Interviewer: Which surface of the target does this binder cover?

Designer: A largely helical, acidic face of a carrier domain-containing protein from Mycobacteriaceae, with a few leucines among the carboxylates. The binder is a nanobody. Every structure and binding effect here is computed rather than measured.

Interviewer: Both chains are numbered sequentially, without an antibody scheme. The target is: MNPIVLKFVRRRVPDAEVADFDKAIWDLDLDSLDIAEMVEVLEQEFSVNADLEKVDDCTSPAQIKDYFRALIGTE

The starting nanobody is: QVQLQESGGGLVQPGGSLRLSCAASGTTISSLFMGWYRQAPGKERELVASINSYGFIGYAESVEGRFTISRDNVKNTLYLQMNSLKPEDTAMYYCRDLRSKSWGQGTQVTVSS

A model of the two together, with the target as the first chain:
Amino acid sequence: MNPIVLKFVRRRVPDAEVADFDKAIWDLDLDSLDIAEMVEVLEQEFSVNADLEKVDDCTSPAQIKDYFRALIGTE
Amino acid sequence: QVQLQESGGGLVQPGGSLRLSCAASGTTISSLFMGWYRQAPGKERELVASINSYGFIGYAESVEGRFTISRDNVKNTLYLQMNSLKPEDTAMYYCRDLRSKSWGQGTQVTVSS
């Protein structure tokens, strides 16, 4: 899932790397549209349904990844 | 059950303005994650504006500075104010409740010289 998340982060921060996923969403200039589109792609790729209320409580791309990892059941 | 009804589309000249409305029933919209999508002929639907459960707003780069999303909690209605319209904005516009994944029926916007 790192390639998908990195694609959306790089729309705002062209030089972003996976190490930047610990930064706050607002520090990466991601907005609610960026998050909504990222979630939609992740849901389609992994055939899951995300709870956007829980996604809205995530403060970093790393936390969104951790939510989807648990949702997919790879833990 | 959430029902969404779009209105306000039409034919407009380049540089013109339209306001789209999305009336909701079966729920209150005040804390929903909602958005406006559009689909041009032969293209995929694209999200152009969103407002999340905390009220944080986002826009696609192609519409930022021209489109404004808002909610009127008294009327239970989501709006999209579209200014400085261009021919490439021509599409069927849909509102969506992104949490329940409910869609409206769509309203056509045509920008033609």
């Amino acid at each position: 899932m790192n390639p998908i998340v990195l694609k959306f982060v790089r729309r705002r921060v062209p030089d972003a790397e996976v190490a930047d996923f610990d930064k706050a969403i607002w520090d990466l200039d991601l907005d609610s549209l960026d998050i909504a589109e990222m979630v939609e792609v992740l849901e389609q790729e992994f055939s899951v349904n995300a709870d956007l209320e829980k996604v809205d409580d995530c403060t970093s791309p790393a936390q969104i990844k951790d939510y989807f990892r648990a949702l997919i059941g790879t833990e | 059950q959430v029902q969404l009804q779009e209105s306000g589309g039409g034919l407009v000249q380049p540089g013109g303005s339209l306001r789209l409305s999305c009336a909701a029933s079966g729920t209150t919209i005040s804390s929903l994650f909602m958005g406006w999508y559009r689909q041009a002929p032969g293209k995929e639907r694209e999200l152009v504006a969103s407002i999340n459960s905390y009220g944080f707003i986002g826009y696609a780069e192609s519409v930022e500075g021209r489109f404004t999303i808002s909610r009127d909690n008294v009327k239970n209605t989501l709006y999209l104010q579209m200014n400085s319209l261009k021919p490439e904005d021509t599409a069927m516009y849909y509102c969506r409740d992104l949490r329940s994944k409910s869609w409206g029926q769509g309203t056509q916007v045509t920008v033609s010289s």

Each trial is compared with the parent sequence, the best design so far. If the G58Q variant were made, in CDR2, would it be predicted to lose grip?

Designer: Yes, its predicted grip loosens sharply. Binder G58 hydrogen-bonds through the backbone to target S32, and with glutamine no reliable bound arrangement emerges. Such a close approach probably leaves little room for a side chain.

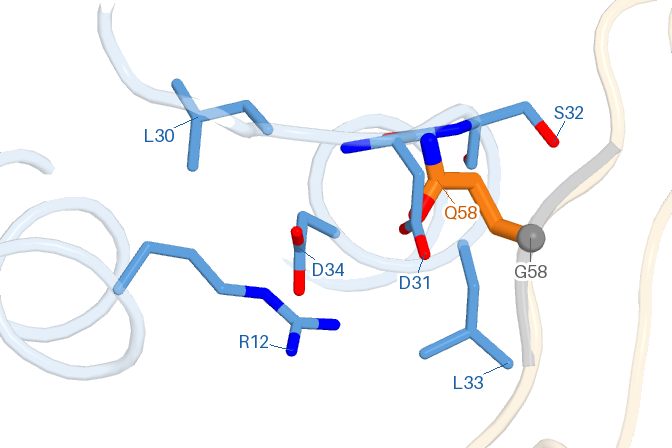
G58Q laid onto the parent's pose near target D31, S32 and L33, with the old side chain gray, the new one orange and target residues blue. Here and below, any dashes link polar atoms that lie close in one sampled model; the discussion ignores those that don't recur across predictions.

Interviewer: Tell me if Y54K, also in CDR2, compromises predicted binding.

Designer: No, predicted binding is intact. The tyrosine rests against target D56 and hydrogen-bonds to D57. Lysine keeps the first contact and turns the second into a salt bridge. Its charge suits these acids but brings no clear gain, so the parent stays.

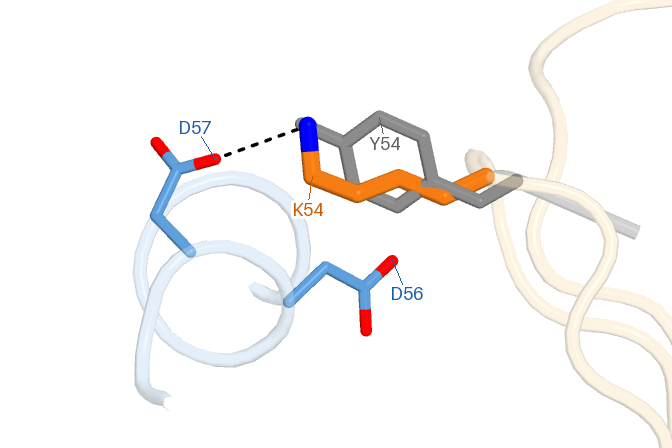
Y54K beside target D56 and D57.

Interviewer: Tag the L98R variant, in CDR3, as predicted better, worse or a tie.

Designer: Much worse. The leucine only grazes target A36 and L52, yet arginine leaves the complex without a dependable pose. A long, charged side chain likely suits that nonpolar patch poorly, however acidic the wider surface is.

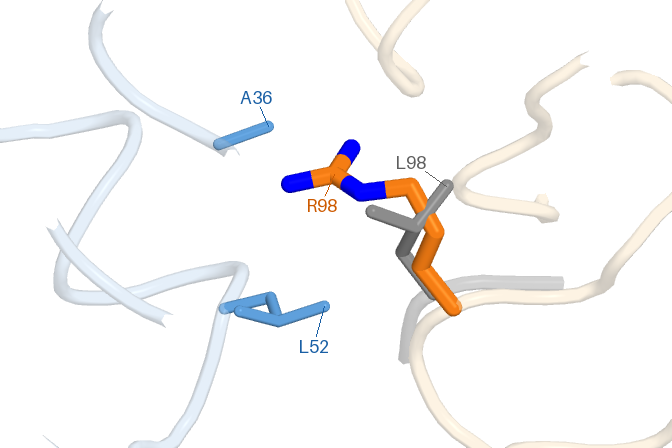
L98R beside target A36 and L52.

Interviewer: Does Y54N reduce the binder's predicted affinity?

Designer: No, predicted affinity seems steady, and the parent stays. Asparagine trades the tyrosine's contacts with target D56 and D57 for a hydrogen bond to the D56 backbone. The ring appears dispensable when another polar group can reach this spot.

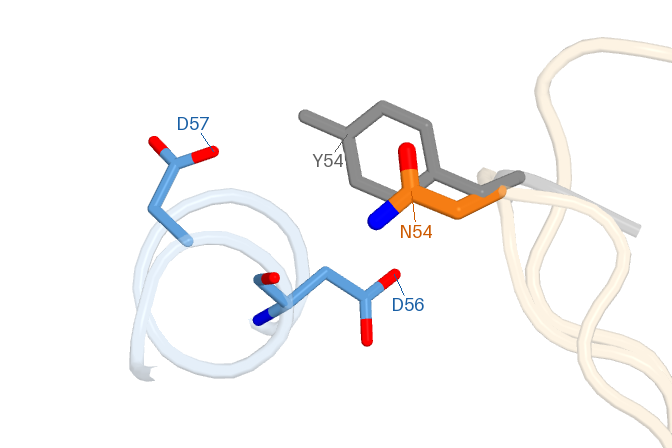
Y54N beside target D56 and D57.

Interviewer: Would N52R/S53K/R96H, spanning CDR2 and CDR3, be expected to lose grip?

Designer: Yes, the modelled grip loosens greatly, and no credible pose remains. In the parent, binder N52 sits against target S32 and D56, binder S53 hydrogen-bonds to D56, and binder R96 forms a salt bridge with target E40. Longer side chains may crowd D56, and histidine is shorter than arginine and usually neutral, but no single mutation can be blamed.

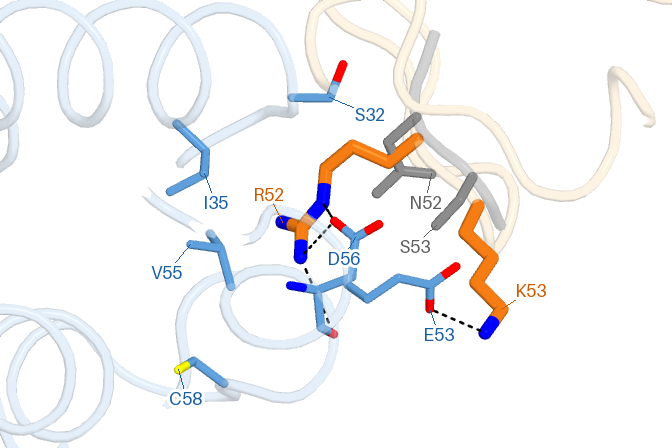
N52R and S53K near target S32, E53 and D56.

Interviewer: Tell me if R99F, in CDR3, compromises binding in the prediction.

Designer: It doesn't; it strengthens predicted binding and becomes the parent sequence. Arginine lies against target E53 and forms a salt bridge with it. Phenylalanine gives up that bridge but spreads across target L52, E53 and D56, while binder L98 settles against L52. Covering that leucine seems worth more than the charge pair.

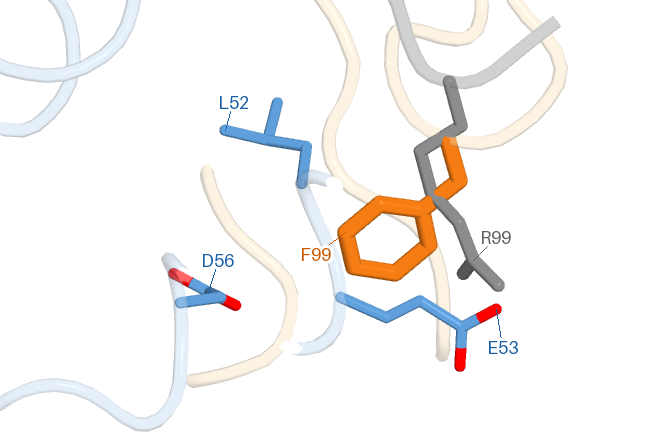
R99F beside target L52, E53 and D56.

Interviewer: How would you tag the prediction for K101R, further along CDR3?

Designer: A tie, so lysine stays. Both side chains form a salt bridge with target E43, while the hydrogen bond moves from target N49 to the backbone of A50. Either positive group appears to serve.

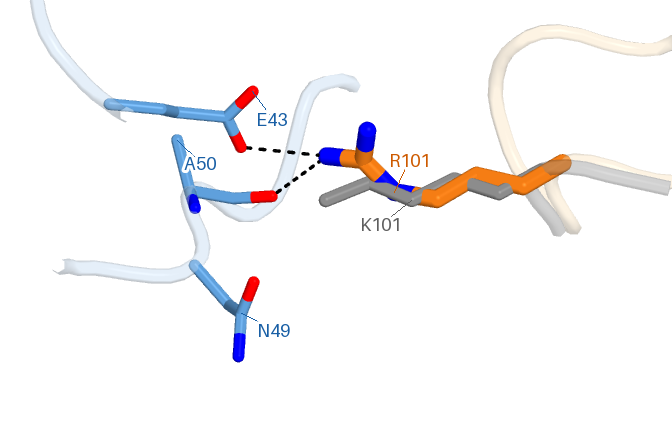
K101R beside target E43, N49 and A50.

Interviewer: Does S50I, in CDR2, reduce computed affinity?

Designer: Yes, computed affinity seems to fall steeply. Binder S50 hydrogen-bonds to target S32 and to the backbone of target L33. Isoleucine has no hydroxyl and adds branched bulk, which may explain why the variant finds no convincing placement.

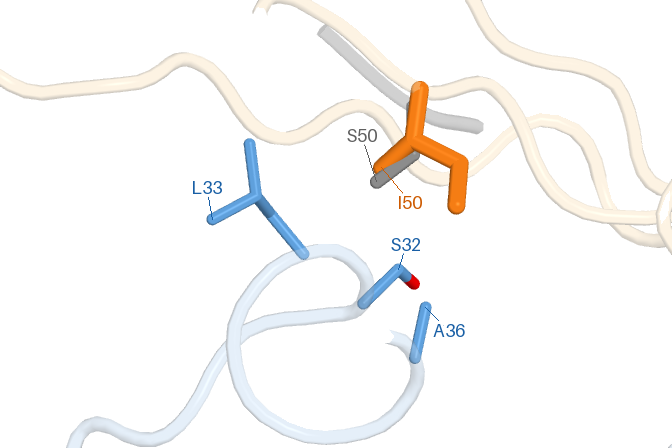
S50I beside target S32, L33 and A36.

Interviewer: If L32S/Y54K/F56M were made, across CDR1 and CDR2, would its predicted grip loosen?

Designer: No, its predicted grip tightens, and all these mutations join R99F in the parent. Binder position 32 has no lasting target contact before or after. Binder K54 forms a salt bridge with target D57 in place of the tyrosine's hydrogen bond, and no longer leans on D56. Binder M56 keeps the phenylalanine's backbone hydrogen bond to target S32 and adds packing against target D31 and S32. Binder K101 also gains a hydrogen bond to the target's A50 backbone.

Flexible methionine may fit more closely than a ring. Still, although Y54K alone tied earlier, nothing isolates the source of this gain.

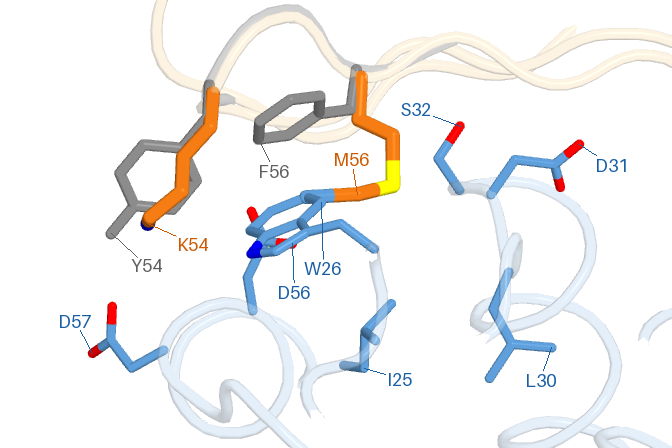
F56M and Y54K near target D31, S32, D56 and D57.

Interviewer: Tell me if G58K is expected to compromise binding.

Designer: Yes, predicted binding is badly compromised. The glycine's backbone hydrogen bond to target S32 gives way to no trustworthy pose at all. As with glutamine, lack of space is the likely cause, and a positive charge doesn't compensate.

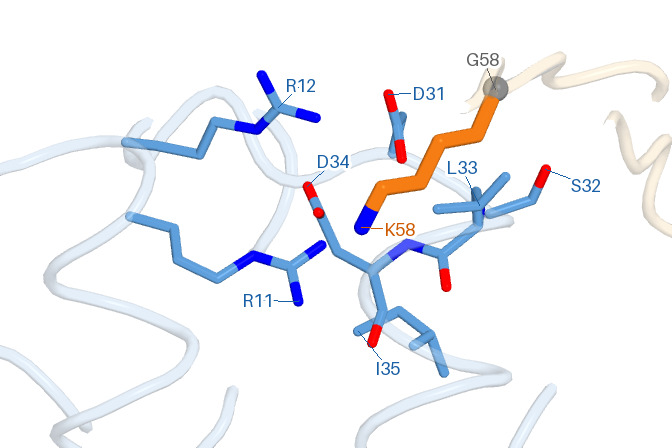
G58K laid onto the parent's pose near target D31, S32, L33 and D34.

Interviewer: Is L98A predicted better, worse or tied?

Designer: Far worse. Leucine now nestles against target L52, which alanine scarcely reaches. The losses spread: binder framework residue Y37 loses its hydrogen bond to target E40, binder R96 its salt bridge to E40, and binder N52 its hydrogen bond to target D56. The leucine's bulk seems to seat the surrounding interface.

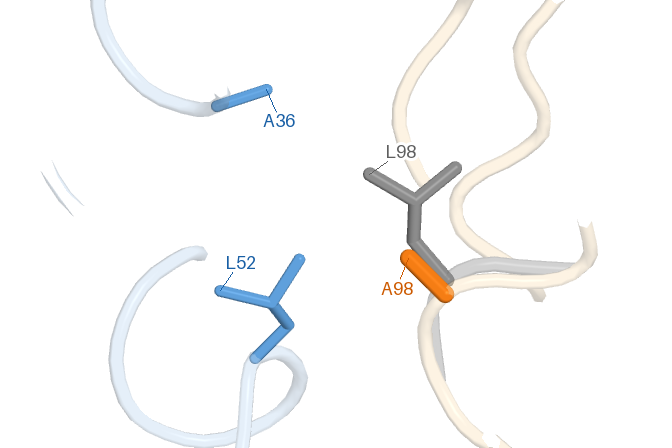
L98A beside target A36 and L52.

Interviewer: Does L98E reduce predicted affinity?

Designer: Yes, predicted affinity seems to decrease, though less than with alanine. Glutamate only brushes target L52, and binder Y37 and R96 again lose their bonds to target E40. With arginine and alanine also faring poorly, the position appears to need both size and nonpolar character.

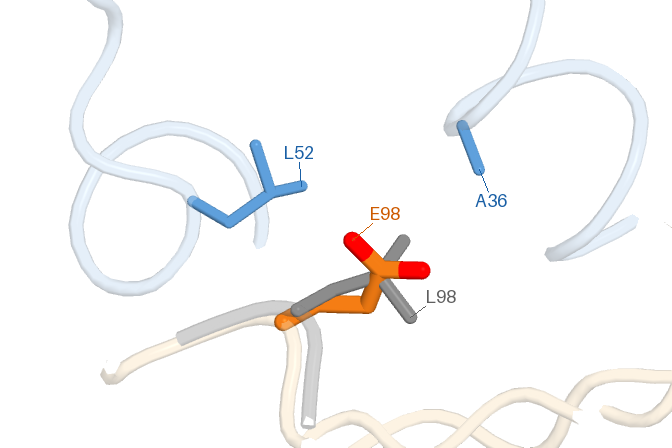
L98E beside target A36 and L52.

Interviewer: Would a G58L variant be expected to lose grip?

Designer: Yes, its expected grip loosens drastically. Glycine bonds to target S32, whereas the leucine variant has no well-defined pose. Polar, charged and hydrophobic replacements all fare alike here, which points to size, or perhaps a backbone shape that only glycine adopts easily.

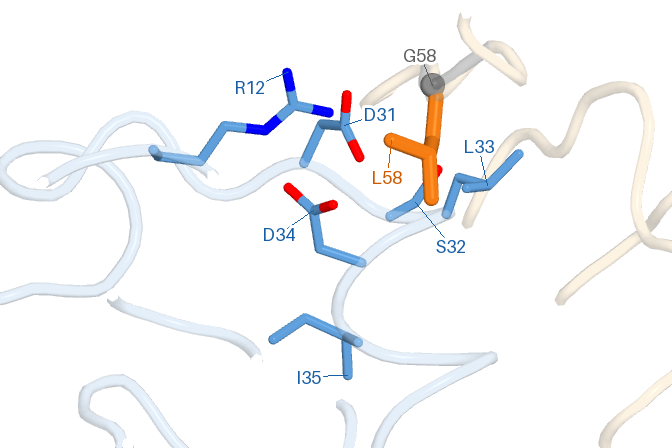
G58L laid onto the parent's pose near target D31, S32 and L33.

Interviewer: Tell me if Y59K, next door in CDR2, compromises modelled binding.

Designer: No, modelled binding is intact, and the parent stays. Binder Y59 has a backbone hydrogen bond to target D31 in the starting design, but in this parent it only skims target D31 and L33. Lysine skims those and target R12. Neither side chain seems to contribute much.

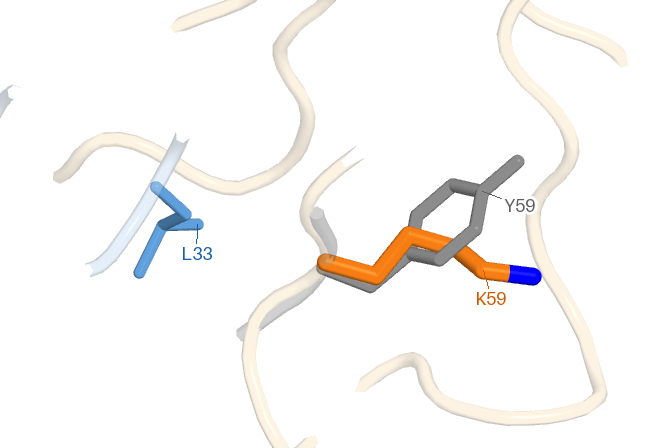
Y59K beside target L33.

Interviewer: What tag does the prediction give N52V, in CDR2?

Designer: Worse, by a wide margin. The asparagine fits against target S32 and D56 and hydrogen-bonds to D56, while valine makes only glancing contact with D56. Binder F33 also loses its packing against that aspartate, and binder S53 a hydrogen bond to it. A branched, nonpolar side chain may disturb this polar cluster.

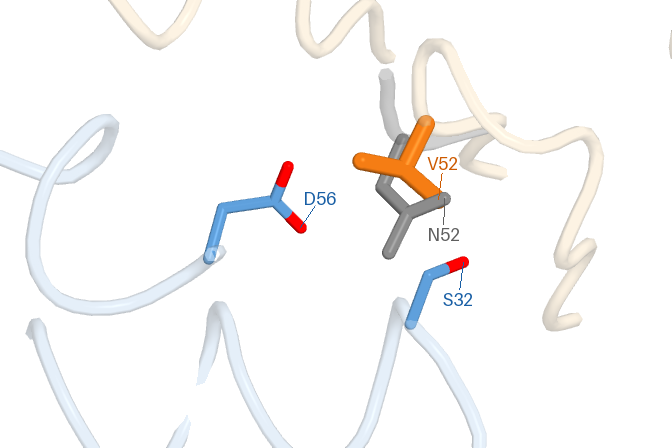
N52V beside target S32 and D56.

Interviewer: Does N52G reduce the binder's computed affinity?

Designer: No, computed affinity seems steady, so the parent is retained. Glycine loses the asparagine's contacts with target D56 and just grazes target S32. Binder F33 again slips off D56, but binder S53 keeps its bonding, and binder S50 gains packing against target S32. The asparagine's own hydrogen bond thus looks dispensable, and valine's penalty more likely comes from disturbing its neighbors.

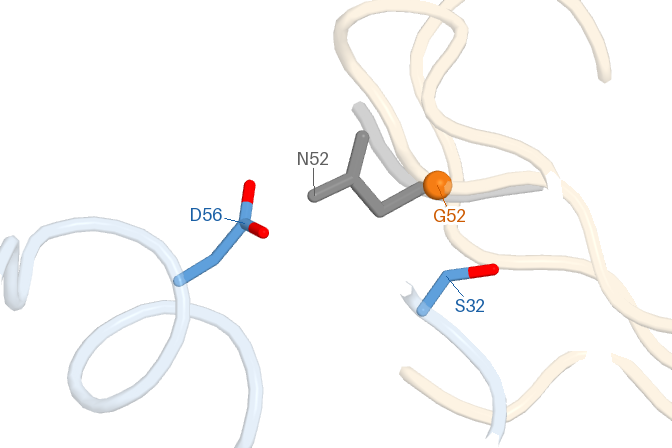
N52G beside target S32 and D56.

Interviewer: Which design comes out best overall?

Designer: The one carrying L32S/Y54K/F56M/R99F. It is predicted to bind far better than the start, with moderate confidence in the modelled interface. Its sequence is: QVQLQESGGGLVQPGGSLRLSCAASGTTISSSFMGWYRQAPGKERELVASINSKGMIGYAESVEGRFTISRDNVKNTLYLQMNSLKPEDTAMYYCRDLFSKSWGQGTQVTVSS

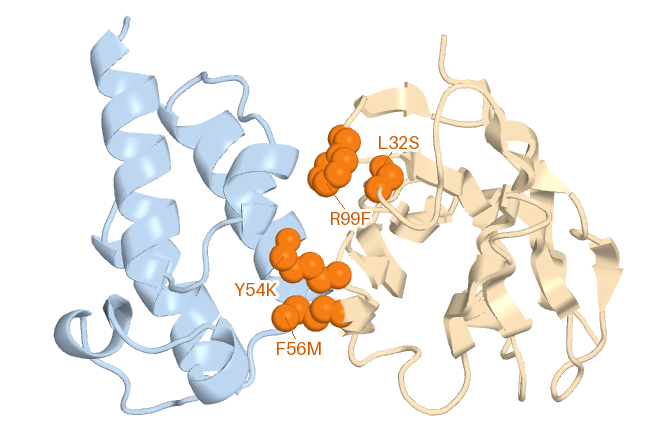
The whole final complex, with the target pale blue, the binder pale orange and side chains that differ from the start as orange spheres.

Interviewer: What does this target want from a binder?

Designer: The predictions favor a close fit around target S32 and L33, with serine at binder position 50 and glycine at 58. Over target L52 they favor hydrophobic bulk, supplied by binder L98 and F99.

Polar partners meet the target's acids: binder S53 at D56, Y37 and R96 at E40, and lysine or arginine at 101 for E43. Binder Y37, S53 and R96 are never varied alone, so their individual worth is uncertain, as is that of M56. Binder position 54 accepts tyrosine, lysine or asparagine, 59 tyrosine or lysine, and 52 asparagine or glycine.

The predictions argue against side chains at binder position 58, isoleucine at 50, valine at 52, and shrinking or charging 98. Even on this acidic face, added positive charge alone brings no predicted gain in these trials.